# Fitting a nanobody to the CUB domain of UVS.2

How does a binder grip a surface with no charged side chains to pair with? That is the problem at this site on the CUB domain of the Xenopus laevis embryonic protein UVS.2, where loops and neighbouring strands present aromatic rings, small residues and exposed backbone.

Target sequence: CGGAFYSSPKTFTSPNYPGNYTTNTNCTWTITAPAGFKVSLRITDFELEIGASCRYDYLNIYNSTLGAVMGPYCGPIDFHSAIVSKSNSMMITMNSDFSKQYKGFSATYTFV

Starting nanobody (VHH): EVQLVESGGGLVQAGGSLRLSCVASGINLDEHAIAWYRQPPGNERDWVATIYEDSIKYADSVKGRFTVSRDNAKNTLYLQMNSLEPEDTATYYCWDYQEDIWGQGTLVTVSS

Predicted complex (target, then binder):
Amino acid sequence: CGGAFYSSPKTFTSPNYPGNYTTNTNCTWTITAPAGFKVSLRITDFELEIGASCRYDYLNIYNSTLGAVMGPYCGPIDFHSAIVSKSNSMMITMNSDFSKQYKGFSATYTFV
Amino acid sequence: EVQLVESGGGLVQAGGSLRLSCVASGINLDEHAIAWYRQPPGNERDWVATIYEDSIKYADSVKGRFTVSRDNAKNTLYLQMNSLEPEDTATYYCWDYQEDIWGQGTLVTVSS
Repeated sequence: CGGAFYSSPKTFTSPNYPGNYTTNTNCTWTITAPAGFKVSLRITDFELEIGASCRYDYLNIYNSTLGAVMGPYCGPIDFHSAIVSKSNSMMITMNSDFSKQYKGFSATYTFV
Repeated sequence: EVQLVESGGGLVQAGGSLRLSCVASGINLDEHAIAWYRQPPGNERDWVATIYEDSIKYADSVKGRFTVSRDNAKNTLYLQMNSLEPEDTATYYCWDYQEDIWGQGTLVTVSS
């Protein structure tokens, strides 16, 4: 799972989406826009296992080359707006533990 | 198969203007992110501008002086350079982001 993306627009998902994602998953997606552009990520569907401080299953979004992280995200979330990177790149990581899987997520990005 | 060919470089006095061309074959320029880069003598390549779809981004050092345009019928990208300064002296390249293909470059020399 995961991948490195250089074209836009593109939709990517957690494993098996819309079916349940896999246990013990560690996925990394990287998105690189052309110089001068930024990545605008819209998460259109999201449900990971909920837990205190998202300690079970979670998604992290790294929105700059300085390593700033947004997240962790877990549980059902309705993202209402796009997440725009501060640089021309964005990294998304997903981790799942050994139990309880949900549909995961679907996301679409564009270069802005 | 994919080729980018720059032309239009030459010697120009400071304050002058010059227009560079980048002719593409094997791709449609309007479907790709295409960038202008420049390499000053003895230095690394610097990003100048990028066009993707209908959006154009410029480096701060050239903003207001350089203008990018595209002629889809001729599959040609242009870089109009105005108010040229000696520090604009460089070999100018166009680059296809998706194909990771560079042109051979065209030398621009700005004399004081």

All structures and effects on binding described here come from computation, and none has been measured. Residues are numbered sequentially along each chain, not by an antibody scheme.

At the start, the nanobody's A33 in CDR1 touches target P34, and its framework W47 lies against target A35 and G36. CDR2 gathers around target F37, while CDR3 reaches toward target Y6 and T32. Each candidate is made from, and compared with, the best design so far, called the template.

## Candidate 1

Problem: Binder Y52 in CDR2 rests on target F37 and F111 and hydrogen-bonds to the backbone of target S8. Binder D100 in CDR3 has no lasting target contact. What do Y52I and D100R do together?

Solution: Predicted affinity increases, and this candidate becomes the template. I52 gives up the hydrogen bond but touches target P34 as well as both phenylalanines, a nonpolar patch that plausibly suits isoleucine. R100 makes no steady contact. Binder Y97 also shifts, losing target Y6, T32 and A33 and gaining a hydrogen bond to the backbone of target A35. Neither mutation can be credited alone.

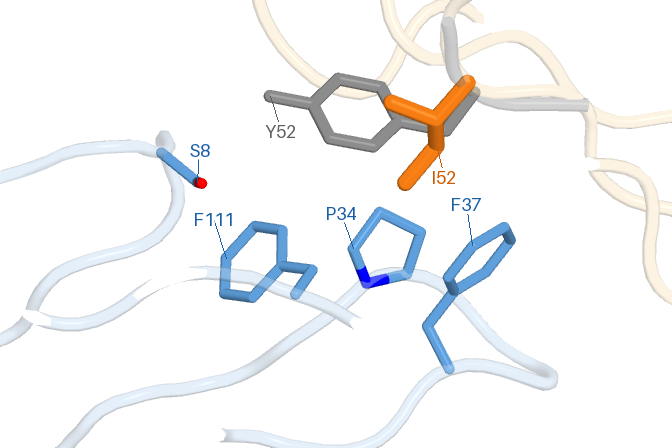
Y52I is shown with target S8, P34, F37 and F111, with the old side chain gray, the new one orange and the target's residues blue. Only one of the repeated predictions is pictured each time, with dashes for its possible hydrogen bonds; the text counts only contacts that most of the models share.

## Candidate 2

Problem: Binder I52 sits against target P34, F37 and F111. What happens when I52L moves the branch point of its side chain?

Solution: Predicted affinity is about the same, so the template keeps I52. Leucine loses P34 but holds both phenylalanines, which suggests that the rings are the more important partners for this position.

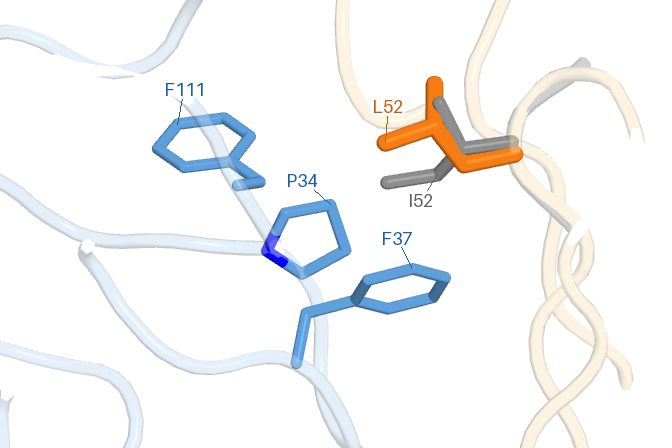
I52L is shown with target P34, F37 and F111.

## Candidate 3

Problem: Binder K57 in CDR2 lies along target G36 and F37, and binder I52 touches target P34, F37 and F111. How does K57P combined with I52L fare?

Solution: The candidate is a far poorer predicted binder and is dropped. No reliable bound arrangement emerges, so there are no new contacts to inspect. Since I52L alone is neutral, K57P is the likely cause. Proline removes lysine's reach and charge, and it also constrains the backbone.

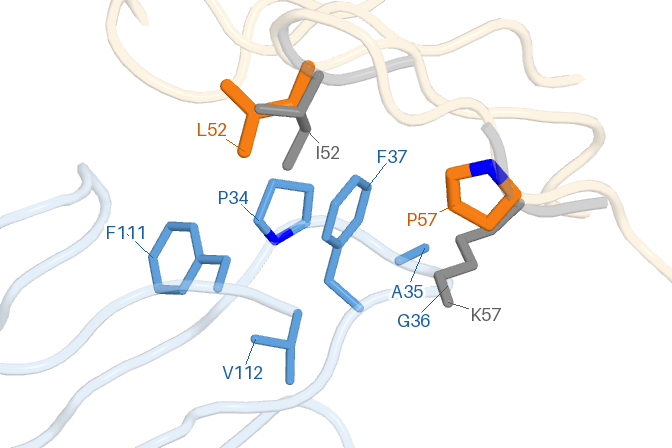
I52L and K57P are shown with target P34, A35, G36, F37, F111 and V112.

## Candidate 4

Problem: K57Q puts a neutral amide on the binder where lysine meets target G36 and F37. R100F puts a ring in place of a CDR3 arginine with no steady contact. What is the combined effect?

Solution: Predicted affinity decreases sharply, and the template stays. The nanobody's placement on the target becomes uncertain. Each mutation removes a positive charge, and glutamine also shortens the side chain at 57, but the pair cannot reveal which change matters.

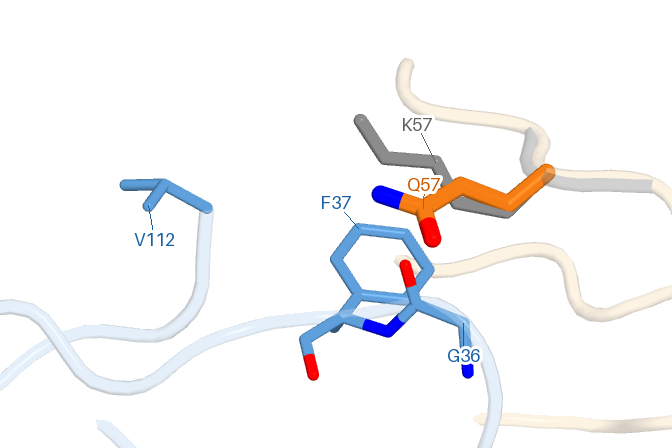
K57Q, laid onto the template's pose, is shown with target G36, F37 and V112.

## Candidate 5

Problem: K57R exchanges the binder's lysine, which touches target G36 and F37, for another basic residue. Does the modelled interface respond?

Solution: It is essentially unchanged, and K57 is retained. Arginine touches the same two target residues, probably because it too offers a long, flexible chain with a positive tip.

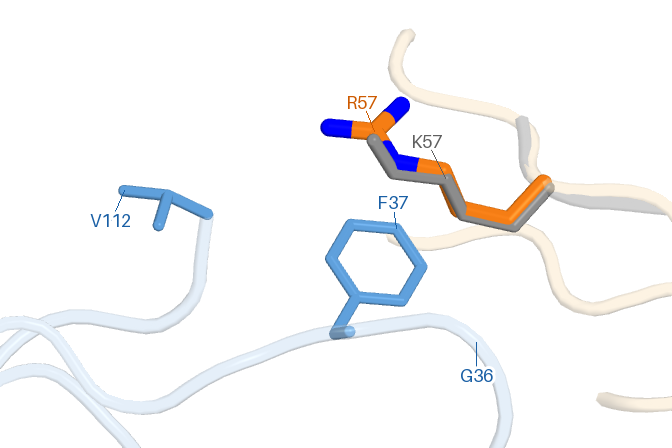
K57R is shown with target G36, F37 and V112.

## Candidate 6

Problem: Binder I52 makes nonpolar contacts with target P34, F37 and F111. What follows when I52R brings a charge here?

Solution: The candidate is predicted to bind about as tightly as the template, which remains in place. R52 loses P34, keeps both phenylalanines, and hydrogen-bonds to the backbone and side chain of target S8. Its carbon chain seems to stand in for isoleucine, while the new bonds may only repay the cost of drawing a charged group away from water.

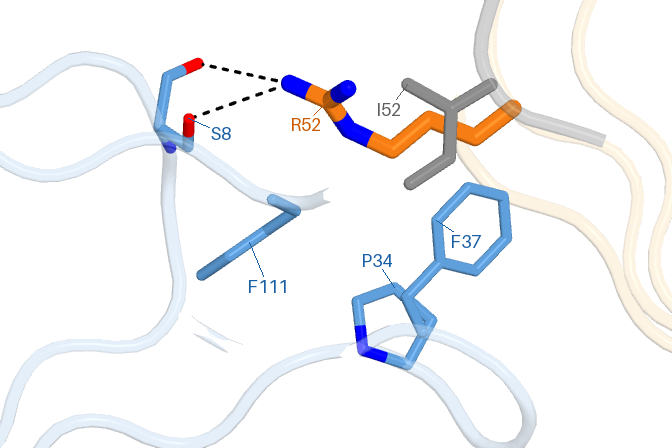
I52R is shown with target S8, P34, F37 and F111.

## Candidate 7

Problem: Binder K57 runs past target G36 and F37. How does a compact hydrophobic residue, introduced by K57V, perform there?

Solution: This candidate is expected to be a much weaker binder and is set aside. It has no dependable modelled pose. With arginine tolerated and the proline and glutamine candidates faring badly, position 57 appears to need length, positive charge or both.

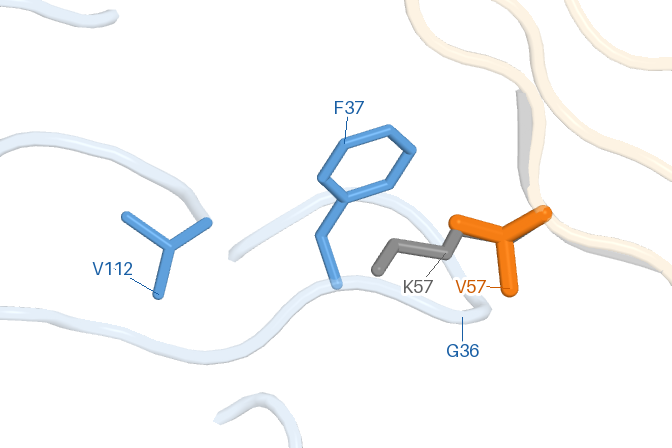
K57V, laid onto the template's pose, is shown with target G36, F37 and V112.

## Candidate 8

Problem: Binder T50 in CDR2 touches target F37 and hydrogen-bonds to the backbone of target A35. What comes of T50V, which swaps a hydroxyl for a methyl group?

Solution: The modelled interface deteriorates severely, so T50 stays. The prediction no longer settles on a convincing complex. Valine has nearly the shape of threonine, which points to the hydroxyl and its bond to the target backbone as the missing feature.

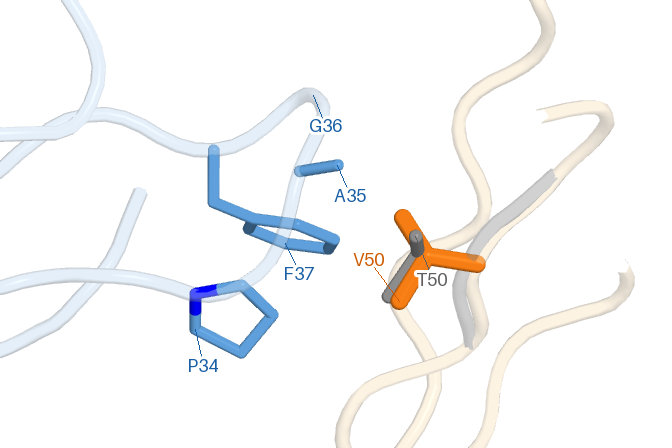
T50V, laid onto the template's pose, is shown with target P34, A35, G36 and F37.

## Candidate 9

Problem: I52W places a large aromatic ring where the binder's isoleucine meets target P34, F37 and F111. Which way does the prediction move?

Solution: The candidate is predicted to bind more weakly and is not kept. W52 touches only F37. Isoleucine, leucine, arginine and the original tyrosine all reach both phenylalanines, so tryptophan may be too broad and rigid to fit against the pair.

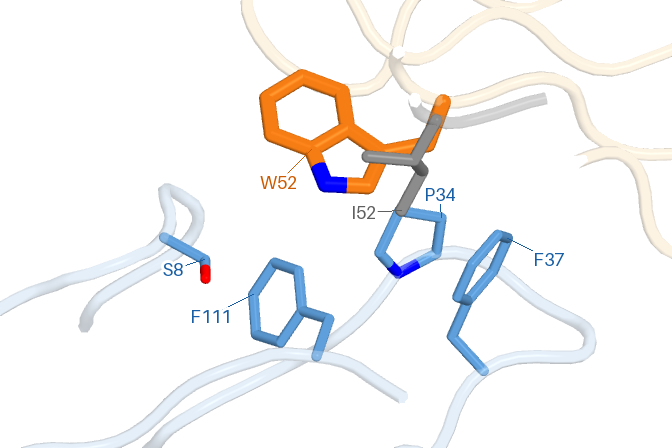
I52W is shown with target S8, P34, F37 and F111.

## Candidate 10

Problem: Binder T50 bonds to the backbone of target A35 and lies beside target F37. What does the carboxylate of T50D do in its place?

Solution: Predicted affinity decreases greatly, and the template is unchanged. No trustworthy pose is found. Aspartate normally cannot donate a hydrogen bond from its side chain, and it would put a charge beside a nonpolar ring. Together with valine, it suggests a need for a small, neutral hydrogen-bond donor.

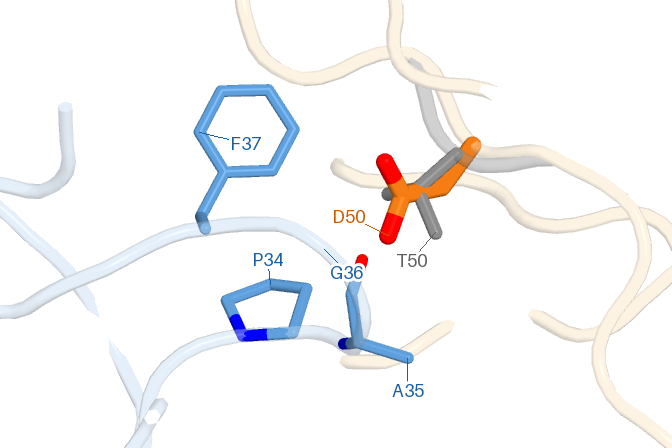
T50D, laid onto the template's pose, is shown with target P34, A35, G36 and F37.

## Candidate 11

Problem: Binder Y97 in CDR3 touches target P34 and hydrogen-bonds to the backbone of target A35, while binder K57 contacts target G36 and F37. What results from Y97H together with K57P?

Solution: The pair makes a much poorer predicted binder, and neither mutation is carried forward. The binding geometry is too uncertain to interpret. K57P accompanies a similar loss in candidate 3 and could account for this one, so little is learned about histidine at 97.

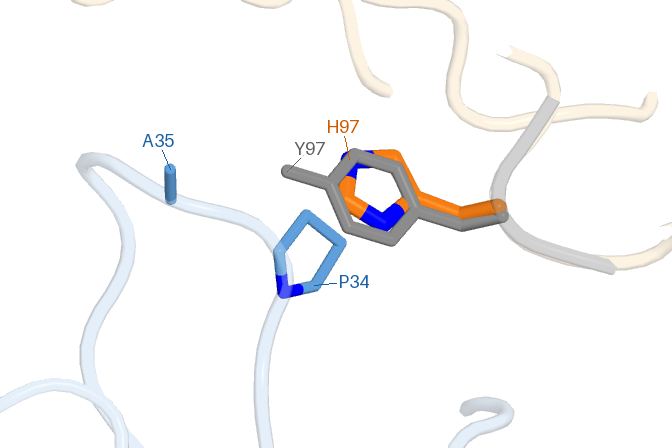
Y97H, laid onto the template's pose, is shown with target P34 and A35.

## Candidate 12

Problem: Binder Q98 in CDR3 makes no persistent contact with the target. What is the effect of adding a negative charge through Q98D?

Solution: The candidate is predicted to bind more tightly and becomes the template. D98 has no steady target contact either, so the contacts do not explain the gain. An influence on the shape of CDR3 is one possibility.

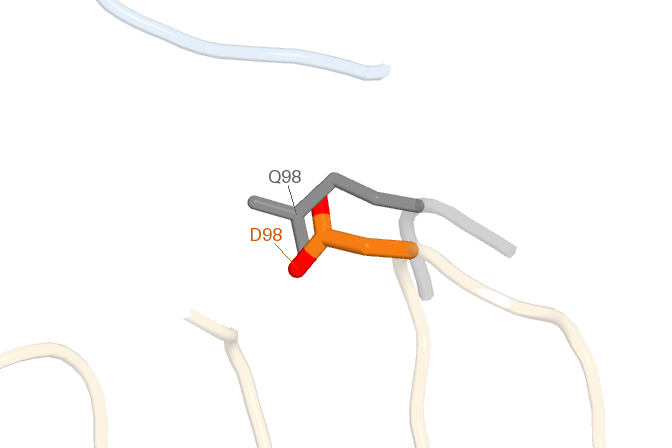
Q98D is shown with no target residue close enough to be drawn.

## Candidate 13

Problem: Binder S55 in CDR2 touches target F37. What does the longer polar side chain of S55Q bring?

Solution: Predicted affinity holds roughly steady, and the template keeps serine. Q55 still touches F37 and adds a hydrogen bond to the backbone of target F111. That bond may merely replace one to water while restricting a flexible side chain.

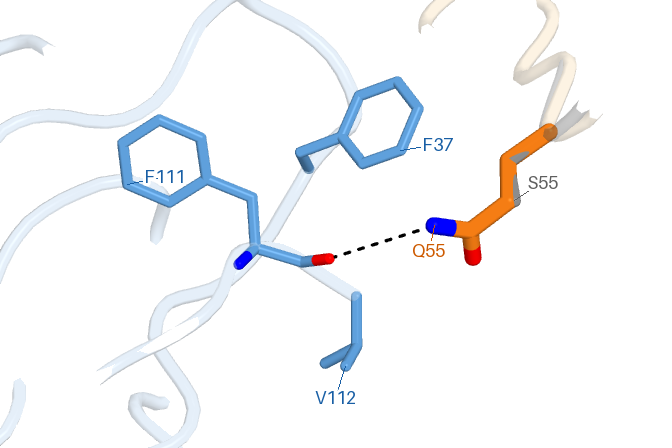
S55Q is shown with target F37, F111 and V112.

## Candidate 14

Problem: In the template, which now carries D98, binder Y97 touches target P34 and bonds to the backbone of target A35. How does Y97H fare on its own?

Solution: The modelled interface improves, and this candidate is the new template. H97 trades the A35 bond for hydrogen bonds to the backbones of target Y6 and T32, and it nestles against target Y6, T32, A33 and P34. Binder D98 now touches and hydrogen-bonds to target S7, and binder T50 gains contact with target P34.

The smaller ring, with two nitrogens available for bonding, probably lets CDR3 settle closer. The result also suggests that K57P masks a useful mutation in candidate 11, although that candidate lacks D98.

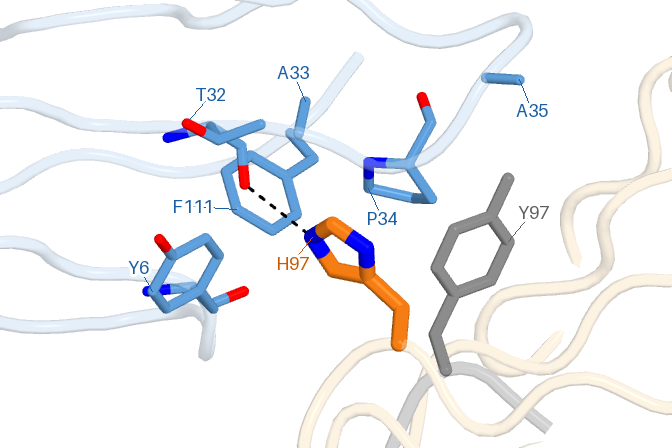
Y97H is shown with target Y6, T32, A33, P34, A35 and F111.

## Candidate 15

Problem: In the current template, binder R100 lies against target Y6. What happens when R100I makes this side chain purely hydrophobic?

Solution: The candidate is expected to be a weaker binder, so R100 stays. I100 still touches Y6, but binder D98 no longer packs against target S7. Arginine may offer the tyrosine ring a favorable cation–π interaction, or it may help position the nearby aspartate.

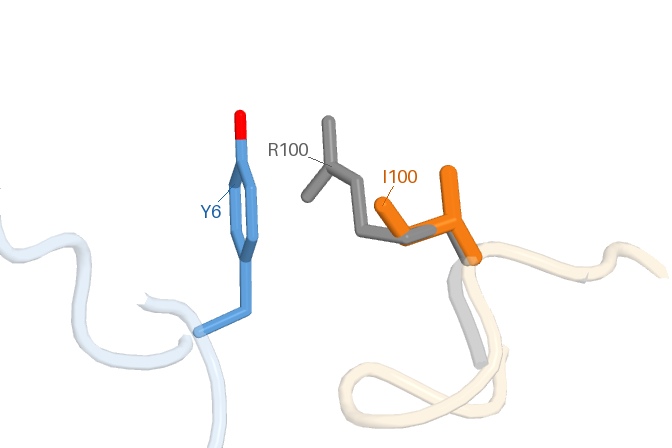
R100I is shown with target Y6.

## Candidate 16

Problem: Binder K57 still contacts target G36 and F37. What does K57R do now that the template carries H97 and D98?

Solution: Predicted affinity shows no clear change, and lysine is kept. R57 preserves both contacts and adds a hydrogen bond to the backbone of target G36. As in candidate 5, the shared length and charge seem to count for more than the details of the tip.

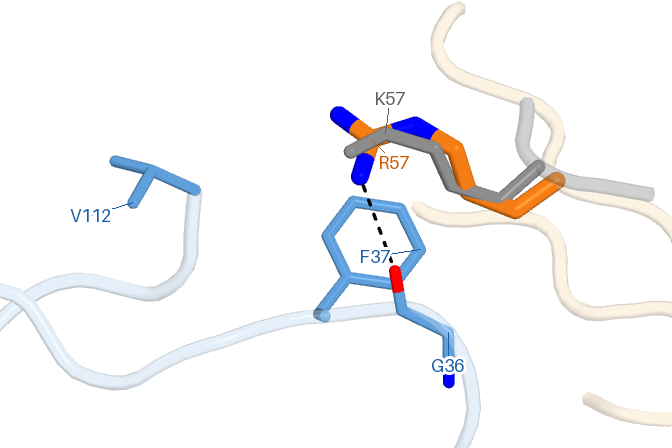
K57R is shown with target G36, F37 and V112.

## What this target wants from a binder

The best design is candidate 14, which carries Y52I, Y97H, Q98D and D100R. It is a far better predicted binder than the starting nanobody, and its interface is modelled with confidence.

Final sequence: EVQLVESGGGLVQAGGSLRLSCVASGINLDEHAIAWYRQPPGNERDWVATIIEDSIKYADSVKGRFTVSRDNAKNTLYLQMNSLEPEDTATYYCWDHDERIWGQGTLVTVSS

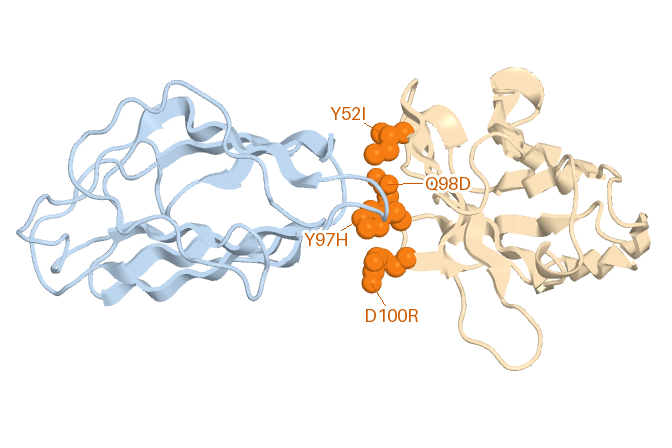
The whole final complex is shown with the target pale blue, the binder pale orange and the side chains that differ from the start as orange spheres.

The predictions favor a binder that covers the target's loop from P34 to F37 and hydrogen-bonds to exposed backbone. In CDR2, that means threonine at 50, bonding to target A35, and a long, positive lysine or arginine at 57, lying along target G36 and F37. Position 52 needs to reach both target F37 and F111, which isoleucine, leucine and arginine do about equally well. Position 55 accepts serine or glutamine. Binder A33 and W47 also line the interface, but they are never varied.

In CDR3, the predictions favor histidine at 97 to bond to the backbones of target Y6 and T32, aspartate at 98 beside target S7, and arginine at 100 against target Y6. They argue against valine or aspartate at 50, short uncharged residues at 57, tryptophan at 52 and isoleucine at 100. Extra hydrogen bonds from positions 52, 55 and 57 bring no clear predicted gain, so preserving the existing CDR2 contacts appears to matter more than adding to them.